# Redesigning a nanobody against a FimD/PapC C-terminal domain

The target was a FimD/PapC C-terminal domain-containing protein from Enterobacteriaceae.

Target sequence: MADFNTRVGRRVLMTLLYRGLPVPFGAEAKLKEGGSGIVGDDGQVYLTGVPEEGEISVAWSGAKQCTVHYHLAEQPEGASIIMQEEECH

Starting nanobody, numbered sequentially along the chain: QVQLVESGGGLVQAGGSLRLSCAASGRTSGIDSMGWFRQAPGKEREFVAVVFVGSGSTDYAHSVKGRFTISRDNAKNTVYLQMNSLKPEDTAVYYCAVFLELSGGAFGPYWGQGTQVTVSS

All structures and binding outcomes here were computed, and none was measured.

## Trial 1: D32N+L100G

The starting nanobody served as the template, the best design so far. Its CDR1 residue D32 formed a salt bridge with target R11 and a hydrogen bond to target Y46, which L100 in CDR3 only brushed.

The D32N+L100G variant was predicted to be less able to bind, and no reliable pose emerged. Losing the charge opposite R11 or loosening CDR3 with glycine could each have been responsible.

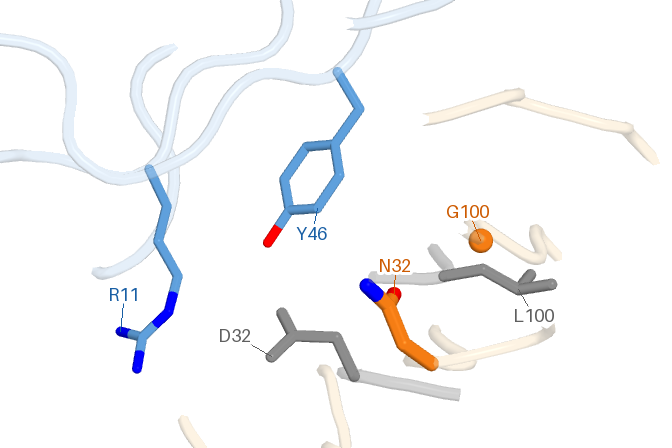
D32N+L100G near target R11 and Y46, with old side chains in gray, new ones in orange and target residues in blue. Here and below, any dashes link polar atoms that lie close in one sampled model; the text goes by what most predictions agree on, which may be fewer bonds.

## Trial 2: F99N+F107W

Both replacements fell in CDR3, where F99 rested against target L13, Y46 and I81, and F107 against target I38.

With F99N+F107W, predicted affinity slipped, and the binder's placement became uncertain. Asparagine may have suited the greasy patch poorly, or tryptophan may have been too bulky.

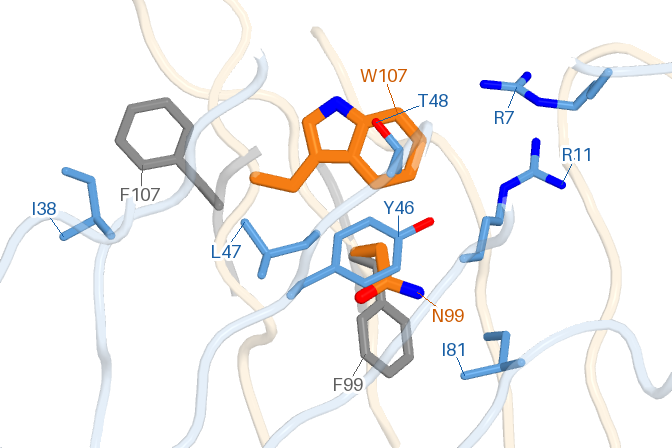
F99N+F107W, laid onto the template's pose, with target residues including I38, Y46 and I81.

## Trial 3: D32M+G108K

This pair replaced D32, the partner of target R11 and Y46, and CDR3's G108, which lay lightly against target I38 and Q44 through Y46.

In the template, D32M+G108K shifted modelled binding sharply for the worse, leaving no dependable pose. Methionine cannot form a salt bridge, and lysine may have crowded a spot that suited glycine.

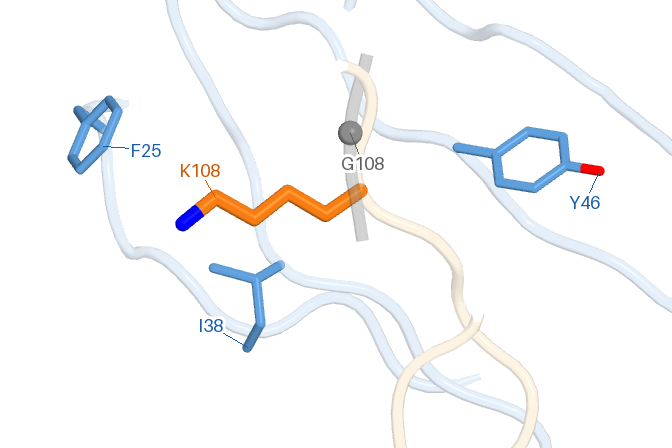
G108K, laid onto the template's pose, with target F25, I38 and Y46.

## Trial 4: D59L+L100I

D59 in CDR2 sat against target S80, hydrogen bonding to its side chain and backbone. The binder's L100 grazed target Y46.

The D59L+L100I variant was expected to bind far less well and had no convincing pose. Leucine's side chain cannot make those hydrogen bonds, though the branched isoleucine might also have disturbed CDR3.

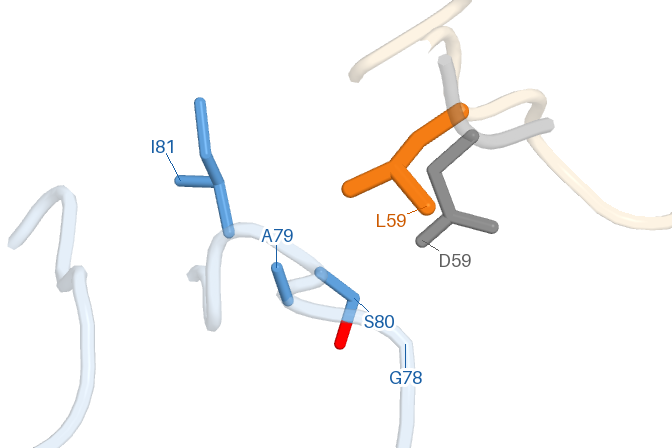
D59L beside target G78, A79, S80 and I81.

## Trial 5: D32E

This replacement lengthened the binder's acid facing target R11 and Y46 by one carbon.

Predicted affinity was preserved, and the template kept D32. Glutamate retained the salt bridge and hydrogen bond and added packing against R11, while CDR3's E101 lost its salt bridge to target R7. Either acid apparently suited the position.

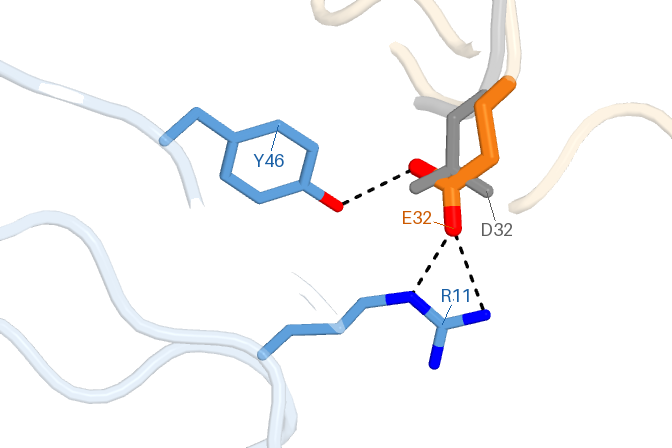
D32E with target R11 and Y46.

## Trial 6: D59Y

Tyrosine took the place of the CDR2 aspartate that hydrogen bonded to target S80.

D59Y moved modelled binding in an unfavorable direction, and no trustworthy pose resulted. As with leucine earlier, a larger, uncharged side chain may have been a poor partner for this target loop.

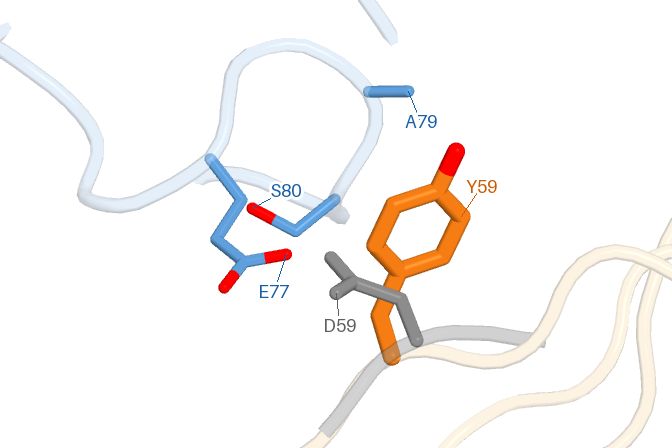
D59Y near target E77, A79 and S80.

## Trial 7: V50M

V50 in CDR2 only just reached target S80 and I81.

The V50M variant was predicted to bind about as well as the template and was not kept. Methionine settled against I81, but the binder's E101 and W111 lost their packing on target T48 and L13, respectively. The gain and losses may have cancelled out.

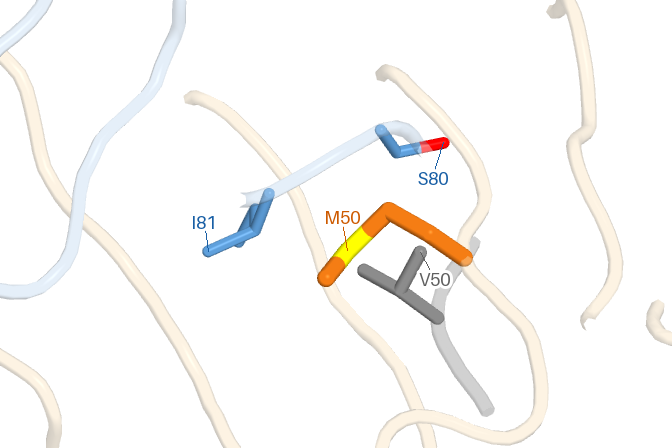
V50M beside target S80 and I81.

## Trial 8: G104Q

G104 in CDR3 made glancing contact with target S36.

With G104Q, computed affinity held about steady, so the template stood. Q104 formed a backbone hydrogen bond to S36. Elsewhere, the binder's F99 drew away from target L13, P109 from target Q44 and E101 from target R7, perhaps offsetting the new bond.

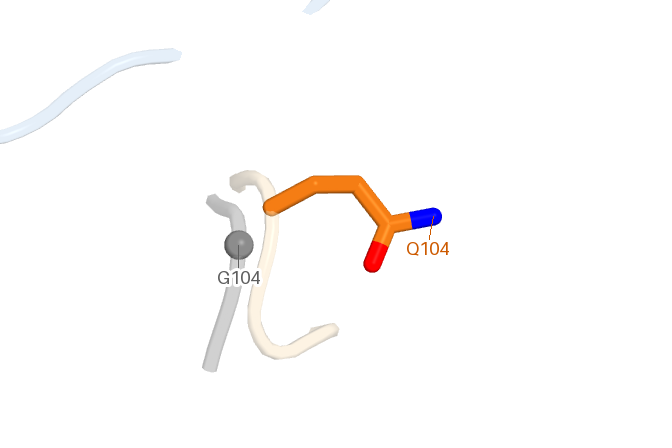
G104Q, with no target residue close enough to be drawn.

## Trial 9: S33A

S33 in CDR1 lightly touched target Y46 and I81.

S33A left predicted binding roughly where it was and was not carried forward. Alanine made no lasting target contact. The binder's framework residue F47 met target A79, while F99 lost target L13. The serine hydroxyl seemed to contribute little in this template.

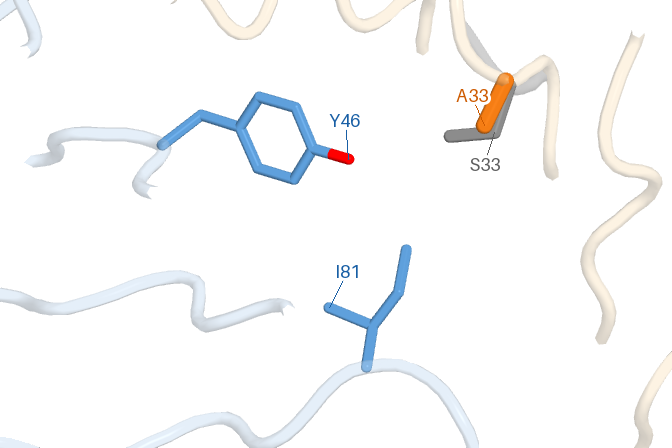
S33A near target Y46 and I81.

## Trial 10: L100R

Arginine replaced the CDR3 leucine that skimmed target Y46.

The L100R variant was expected to be about as able to bind, and the template kept leucine. Arginine also barely reached Y46, so this side chain probably lay outside the main interface. That hinted, without proving it, that D32N and D59L had driven the losses in trials 1 and 4.

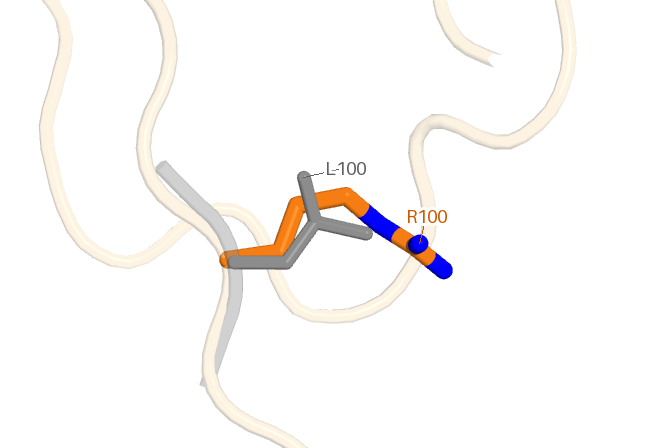
L100R, with no target residue within drawing range.

## Trial 11: D32L

Here leucine alone replaced the binder's aspartate that engaged target R11 and Y46.

Predicted affinity fell steeply, and the complex could not be modelled with confidence. Leucine is close to aspartate in shape, but its side chain has neither charge nor hydrogen bonding ability. Together with the earlier asparagine, methionine and glutamate variants, this suggested that the position needed an acid.

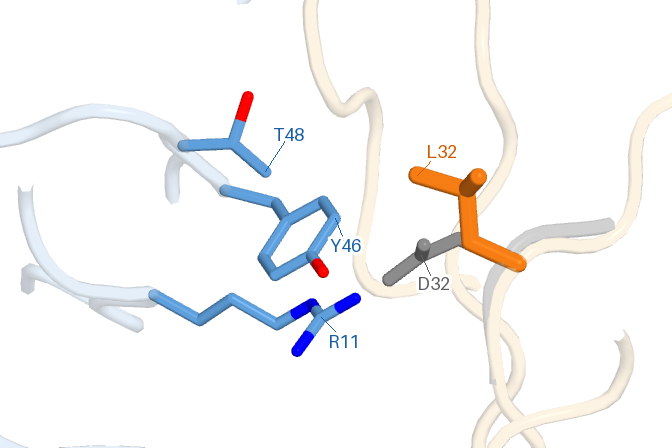
D32L, laid onto the template's pose, with target R11, Y46 and T48.

## Trial 12: F52I

F52 in CDR2 leaned on target R11 and S80.

F52I shifted modelled binding favorably, and the variant became the template. Isoleucine kept the packing on R11 but gave up S80. The binder's S33 gained a hydrogen bond to target Y46 and D59 reached target G78, although E101 lost its salt bridge to target R7. A more compact but still hydrophobic side chain may have let the neighboring loops settle better.

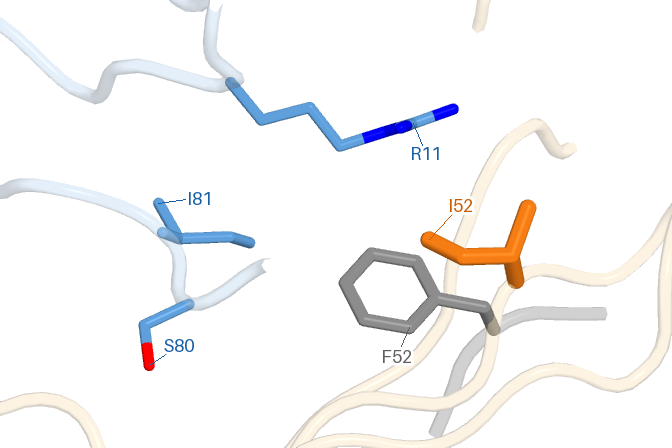
F52I with target R11, S80 and I81.

## Trial 13: F99N

In the new template, CDR3's F99 lay against target Y46 and I81. This time it was replaced on its own.

The F99N variant was predicted to be much less able to bind, and it yielded no credible pose. A small polar amide probably could not stand in for a broad ring on this nonpolar surface. The template kept F99.

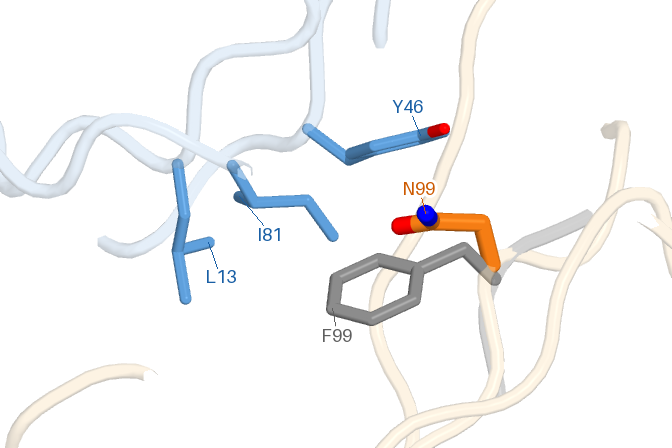
F99N, laid onto the template's pose, with target L13, Y46 and I81.

## Trial 14: S29F+D32E

Both replacements were in CDR1. S29 had no consistent target contact, while D32 still held target R11 and Y46.

With S29F+D32E, predicted affinity climbed sharply, and the pair entered the template. E32 kept the salt bridge and hydrogen bond and also packed against Y46, while F29 made no stable target contact.

These contacts did not readily explain so large a gain. D32E alone had been neutral, but before F52I was present, so neither replacement could be given the credit.

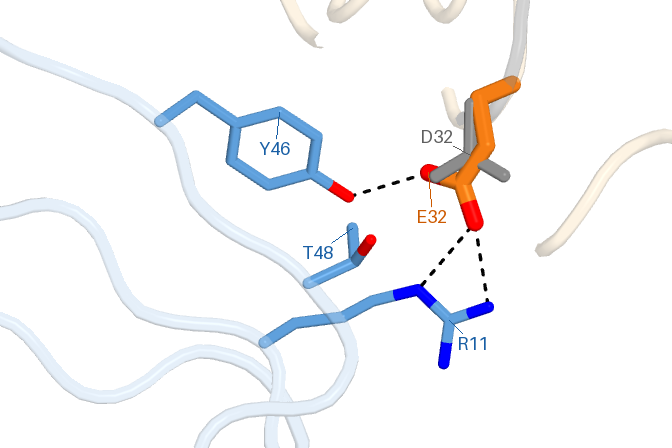
D32E with target R11, Y46 and T48.

## Trial 15: F99I

Isoleucine replaced the CDR3 ring that covered target Y46 and I81.

F99I made modelled binding far worse, with no reliable pose, and was dropped. Since both asparagine and isoleucine fared badly here, hydrophobicity alone seemed insufficient. The position probably needed the reach or flat face of phenylalanine.

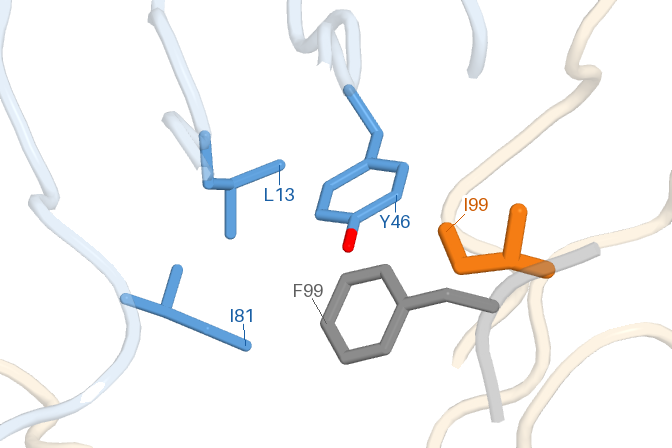
F99I with target L13, Y46 and I81.

## Trial 16: I52T

The binder's I52, which rested against target R11, gave way to threonine, also branched but smaller and polar.

The I52T variant was expected to bind much more weakly, so isoleucine stayed. Threonine hydrogen bonded to R11, but the binder lost the hydrogen bonds from S33 to target Y46 and from E101 to target T48, along with F37's packing on target I81. Nonpolar contact with the arginine, as phenylalanine and isoleucine had provided, apparently supported the interface better.

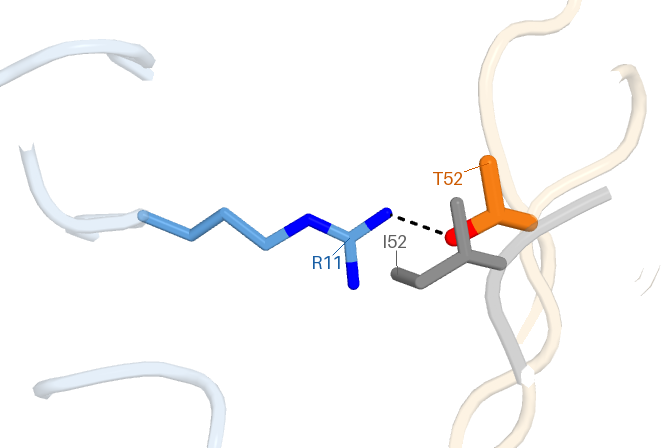
I52T beside target R11.

## Trial 17: P109Q

P109 in CDR3 nestled against target L13 and Q44.

With P109Q, computed affinity rose, and the replacement was kept. Glutamine hydrogen bonded to the backbone of Q44. The binder's F37 and F99 gained packing on L13, and L102 on target I38. Meanwhile, A106 lost its backbone hydrogen bonds to target S36 and I38, and E101 its hydrogen bond to target T48.

In the resulting model, the binder's F107 paired with the S36 and I38 backbone instead. Removing the rigid proline may have let CDR3 slide into a better fit.

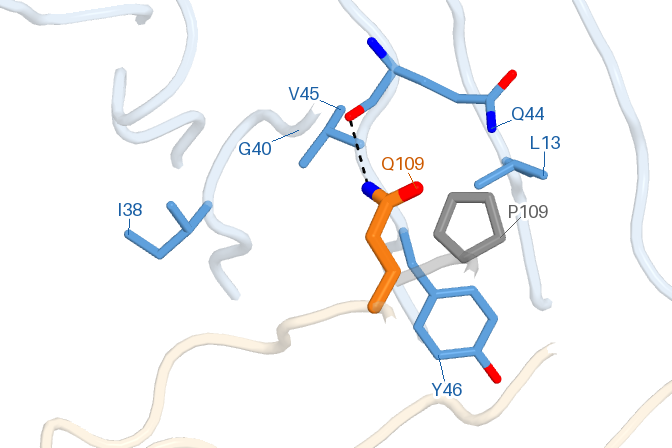
P109Q with target residues including L13, I38, Q44 and Y46.

## The final design

The best design carried S29F+D32E+F52I+P109Q. It had a confidently modelled interface and was predicted to bind far better than the starting nanobody.

Final sequence: QVQLVESGGGLVQAGGSLRLSCAASGRTFGIESMGWFRQAPGKEREFVAVVIVGSGSTDYAHSVKGRFTISRDNAKNTVYLQMNSLKPEDTAVYYCAVFLELSGGAFGQYWGQGTQVTVSS

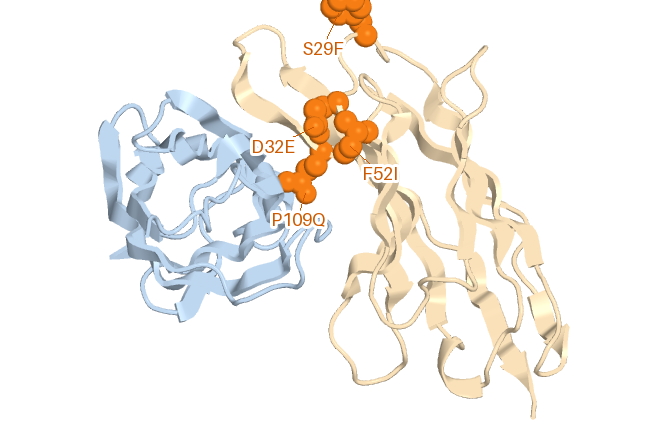
The whole final complex, with the target in pale blue, the binder in pale orange and side chains that differ from the start as orange spheres.

## What this target wants from a binder

The predictions favored an acid at binder position 32, facing target R11 and Y46, and a compact hydrophobic residue at 52, against R11. They favored phenylalanine at 99, over the patch formed by target L13, Y46 and I81. The binder's framework aromatics F37, F47 and W111 extended that nonpolar contact across L13, I81 and M83, although they were never varied.

Around this core, the models favored keeping the binder's D59 beside the target's S80 loop and placing glutamine at 109, by the backbone of target Q44. CDR3 also paired backbone to backbone with target S36 and I38 in both the starting and final designs. F29 belonged to the best design, but its role remained unexplained.

The predictions argued against uncharged residues at binder position 32, smaller side chains at 99, threonine at 52, and tyrosine or probably leucine at 59. The tested pairs containing F107W and G108K also scored against those replacements only weakly, since neither was tried alone. An added contact was not enough in itself: V50M, G104Q and I52T each made one, lost others elsewhere and brought no predicted gain.